Mutating a minibinder against AF_1052

A phenylalanine side chain projects from a beta strand of AF_1052, an uncharacterized protein from Archaeoglobus fulgidus, in a site that mixes aromatic and charged residues. This site was the target for a series of mutants of an 83-residue minibinder. All structures and binding effects described here were computed, and none was measured.

Target sequence: HSYTSVSGNLNEKVETDIEIIFVKVTGDATKVNVYFWVKNTGSTRLDADLVRMSDIFFTSSTTYLHFTGSDTGVTFTIENGDGDEYWERGETLKVAVENIDANQMPQDEYLLTFVLYNGVRANDYFSW

Starting binder sequence: MIRYVNIRIKPLEPDTRFLLEDIAEFAAFQFRKYLEEKDIEVGEDEAFVNLIVDSDDEEDLNLLKRKAKKLVRSLAEMEIELR

In the starting model, the binder's first helix lay across the target's strands. Binder residues Leu19, Ile23 and Phe26 from that helix, and Leu75 from a loop, gathered around the projecting phenylalanine, target Phe22. Each mutant was built on the best design so far and compared with it.

Relative to the starting design, R17K+F26Y+F29Q was predicted to weaken the association greatly. All three positions lay in the first helix. Arg17 had made no steady contact, whereas Phe26 had covered target Phe22 through Val25, and Phe29 had rested against target Val25, Thr26 and Trp128. The mutant could not be placed reliably on the target. Adding polarity at the aromatic positions may have spoiled their packing, but no single mutation could be blamed.

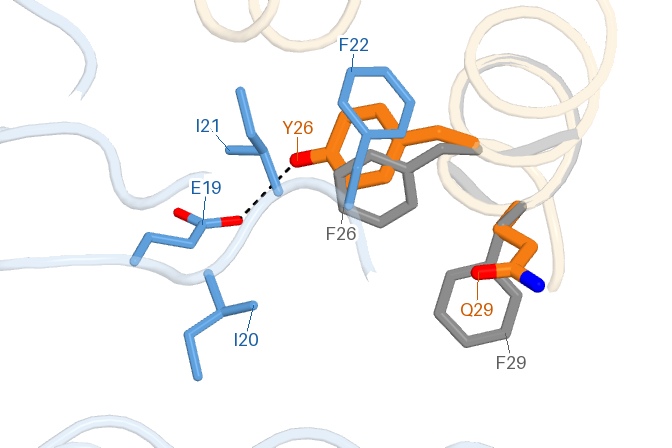
F26Y+F29Q near target Glu19, Ile20, Ile21 and Phe22, with the old binder overlaid on the new pose, old side chains in gray, new ones in orange and target residues in blue. These views use one predicted model apiece and draw its polar contacts as dashes; a bond that most other predictions lack is treated as absent in the text.

Introducing R73H into the binder decreased its predicted affinity. Arg73, in a loop, had formed a salt bridge with target Asp124. Histidine is shorter and mostly uncharged at neutral pH, so it probably could not replace that pairing, although the mutant's pose was too uncertain to tell.

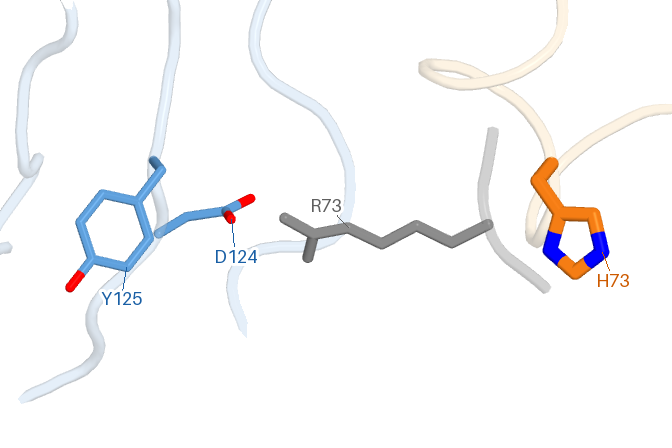
R73H beside target Asp124 and Tyr125.

F18R left the binder holding the target much less tightly, according to the prediction. Phe18, in the first helix, had leaned on target Glu79 and Thr92. Arginine might seem a good partner for the glutamate, yet no dependable pose emerged, suggesting that the flat ring offered packing that a flexible, charged chain could not.

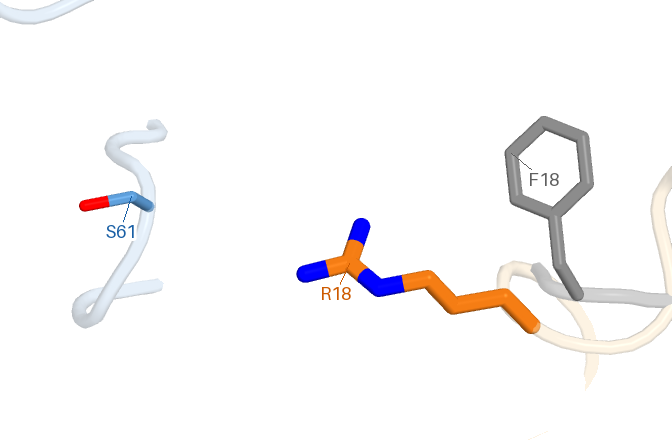
F18R with target Ser61, the old binder overlaid on the new pose.

With R32L, computed affinity stayed about where it was. Arg32, in a binder loop, had only grazed target Gln107 and Trp128, and leucine merely brushed target Gly27, as befits a peripheral position. Binder Asp22 lost its packing against target Lys24 and binder Arg73 lost its salt bridge, without evident cost. The starting design was kept.

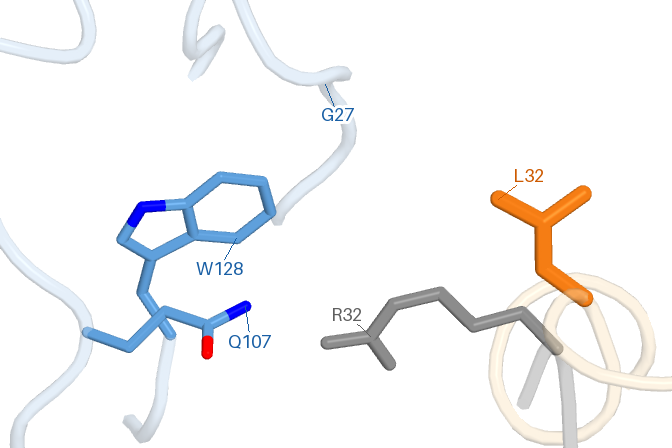
R32L with target Gly27, Gln107 and Trp128.

The I23W mutant's predicted affinity sank below that of the starting design. Tryptophan still met target Phe22, as isoleucine had, but binder Leu19 and Leu75 both lost contact with that ring. The bulky indole probably crowded its neighbors away from their shared partner.

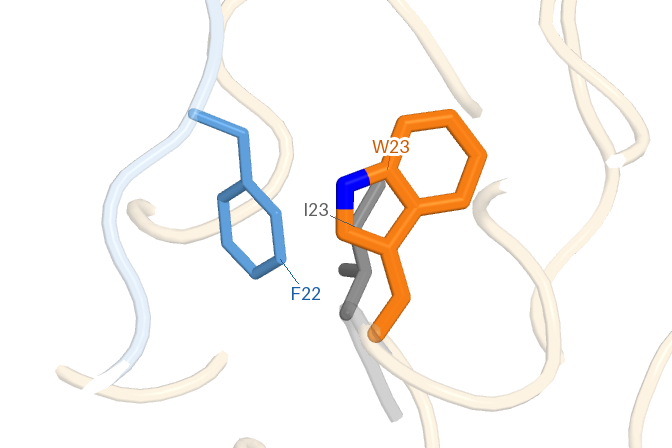
I23W beside target Phe22.

For the L19F mutant, the modelled strength of binding shrank. Leu19 had nestled among target Ile21, Phe22 and Trp37, and its replacement gave no trustworthy pose. Both side chains are hydrophobic, so the likely difficulty was fitting a larger, rigid ring into the same space.

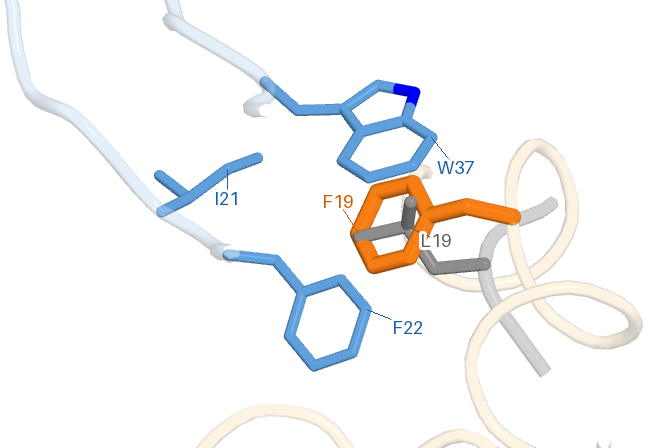
L19F with target Ile21, Phe22 and Trp37.

Relative to the starting design, L71Q strengthened the predicted association. Leu71, in the second helix, had scarcely reached target Phe22, whereas glutamine formed a hydrogen bond to the backbone of target Val23. Its amide may have made better use of a position near exposed backbone. Packing also shifted: binder Phe18 gained target Trp37 and binder Val72 gained target Phe22, while binder Leu19 left Phe22 and binder Phe26 left target Val25. This mutant became the best design so far.

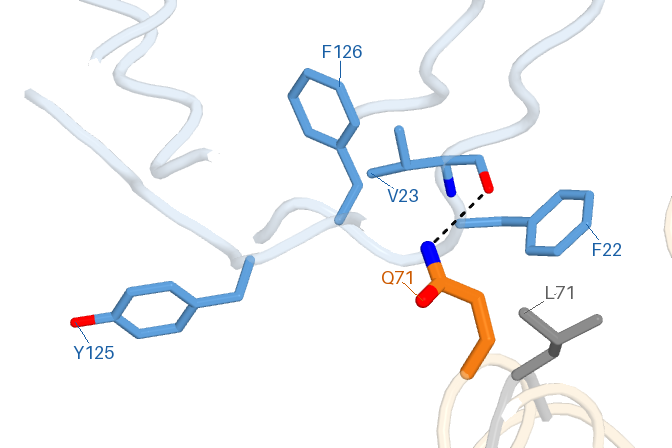
L71Q with target Phe22, Val23, Tyr125 and Phe126.

Introducing I23V+F29Q+Q71S into that design sharply decreased its expected affinity. The mutations altered side chains that had engaged target Phe22, the patch around target Trp128 and the backbone of target Val23, and the resulting complex could not be modelled with confidence. F29Q had now appeared in two unfavorable combinations, which cast suspicion on it without isolating its effect.

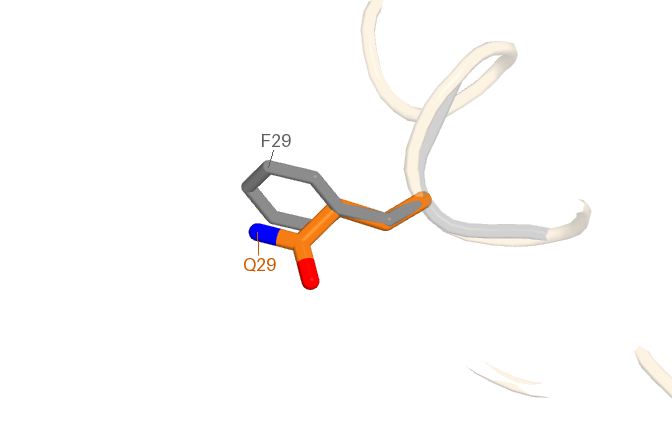
F29Q, with the old binder overlaid on the new pose.

T16Y+D22Q+I23A was predicted to leave the binder holding the target far more tightly. In the first helix, Thr16 had lacked a steady partner, but tyrosine lay against target Ile21 and Lys39 and hydrogen bonded to the lysine. Gln22 kept the packing against target Lys24 and Trp37, with a hydrogen bond to Lys24 replacing the salt bridge. Ala23 only skimmed target Phe22.

Elsewhere, binder Glu13 took over the salt bridge to target Lys39 from binder Asp15, and binder Lys67 paired with target Glu109. Binder Gln71 moved its hydrogen bond to the backbone of target Tyr125, and binder Leu75 left target Ile21. This comparison alone could not divide the credit, and all three mutations were carried forward with L71Q.

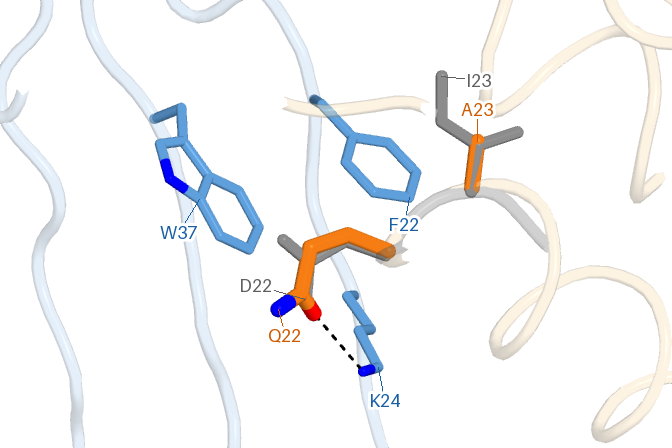
D22Q+I23A with target Phe22, Lys24 and Trp37.

With A23V, predicted affinity fell steeply. Valine restored packing against target Phe22, and binder Gln71, Ser74 and Leu75 found contacts along the same strand. However, binder Glu13 and Glu25 lost their salt bridges to target Lys39 and Lys24, and binder Tyr16 lost its packing against Lys39. Alanine, which also suits a helix better, probably let the helix settle over the ring in a way that larger side chains did not. A gained local contact can come at the expense of the wider interface.

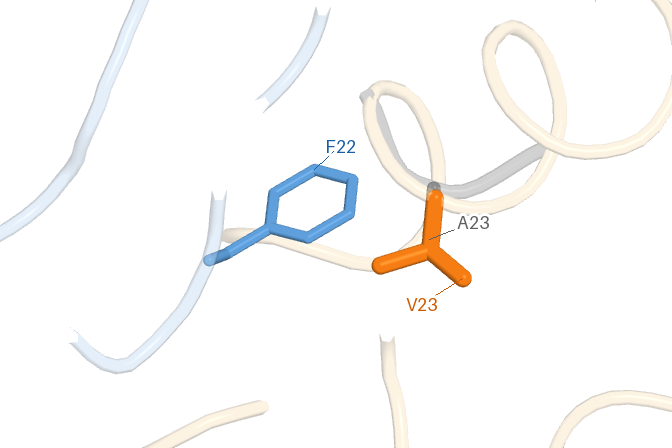
A23V beside target Phe22.

The Y16S mutant's computed affinity dropped far below that of the best design so far. No reliable pose was found, but serine is presumably too short to reproduce tyrosine's contacts with target Ile21 and Lys39. A hydroxyl without the ring appeared insufficient.

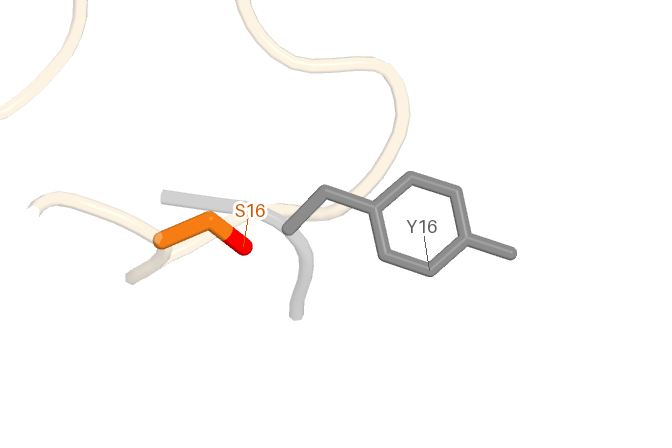
Y16S, with the old binder overlaid on the new pose.

For the Q22D mutant, the predicted strength of binding grew. Restoring aspartate preserved the packing against target Lys24 and Trp37 and recovered the salt bridge to Lys24, while binder Phe29 gained contact with target Gly27. A negative charge probably suited the lysine better than a neutral amide, implying that the earlier triple mutant had advanced despite D22Q. This mutant became the best design so far.

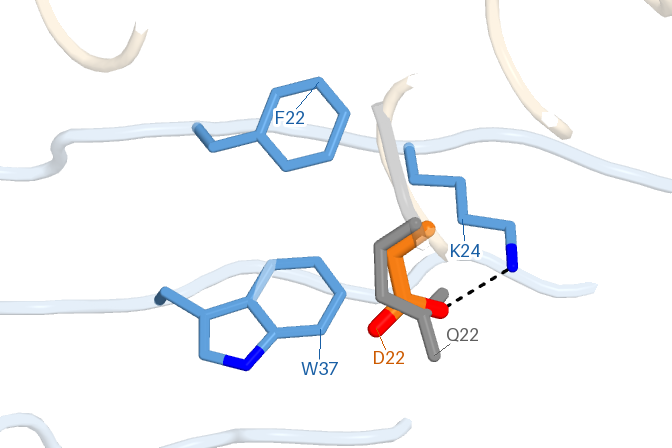
Q22D with target Phe22, Lys24 and Trp37.

Relative to that design, R32W weakened the modelled association. Arginine had lightly touched target Gln107 and Trp128, and tryptophan made only glancing contact with Gln107. Binder Lys67 and Ser74 gained hydrogen bonds to target Ser127 and Glu19, while binder Phe18 lost target Trp37. These mixed changes did not clearly explain the result, and Arg32 was retained.

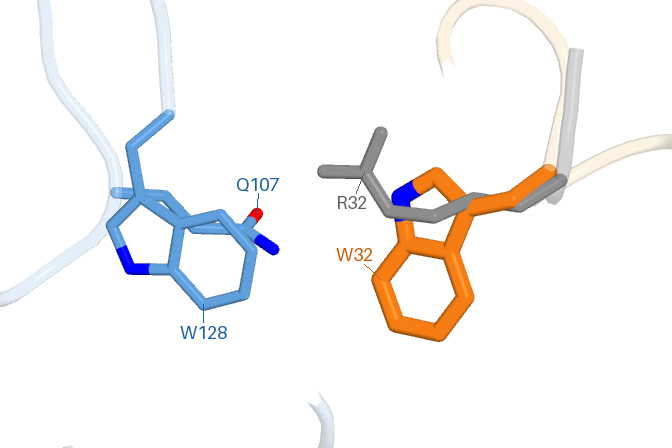
R32W with target Gln107 and Trp128.

Introducing F26I greatly decreased the binder's predicted affinity. Like phenylalanine, isoleucine contacted target Phe22 and Lys24. Despite some new contacts elsewhere, binder Phe18 lost target Thr92, binder Asp22 lost target Trp37, and binder Glu25 lost its salt bridge to target Lys24. Exchanging a flat ring for a branched side chain may have changed how the whole helix sat.

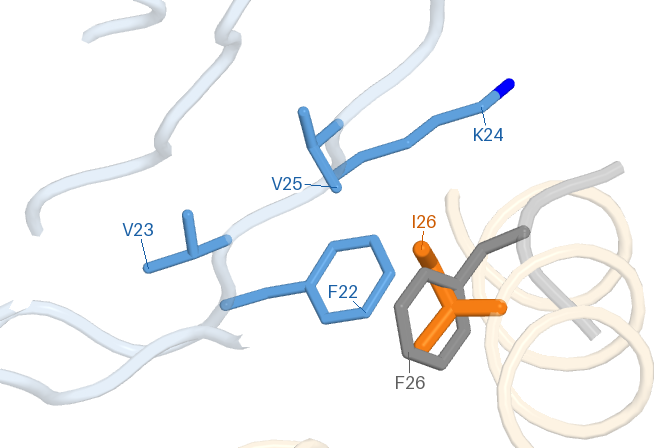
F26I with target Phe22, Val23, Lys24 and Val25.

The best design overall was the one obtained with Q22D. It differed from the start by T16Y+I23A+L71Q and was predicted to bind far better, with a confidently modelled interface.

Final binder sequence: MIRYVNIRIKPLEPDYRFLLEDAAEFAAFQFRKYLEEKDIEVGEDEAFVNLIVDSDDEEDLNLLKRKAKKQVRSLAEMEIELR

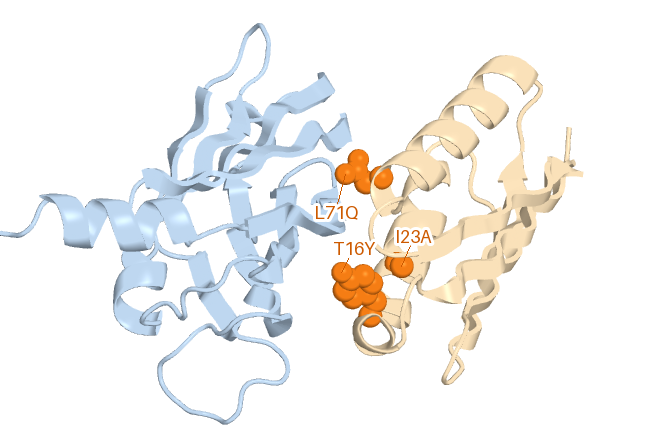
The final complex, with the target in pale blue, the binder in pale orange and the side chains of T16Y+I23A+L71Q as orange spheres.

Against this target, the predictions favored a first helix with a small side chain, alanine, at position 23 opposite target Phe22, and larger hydrophobic ones around it: phenylalanine at 18 and 26, leucine at 19 and, less certainly, phenylalanine at 29. They also favored tyrosine at 16 to reach target Ile21 and Lys39, aspartate at 22 to pair with target Lys24, glutamine at 71 to bond to the target's backbone, and arginine at 73 to meet target Asp124. They argued against extra bulk at binder positions 19 and 23, removing the rings at 16, 18 and 26, and placing tryptophan at the peripheral position 32.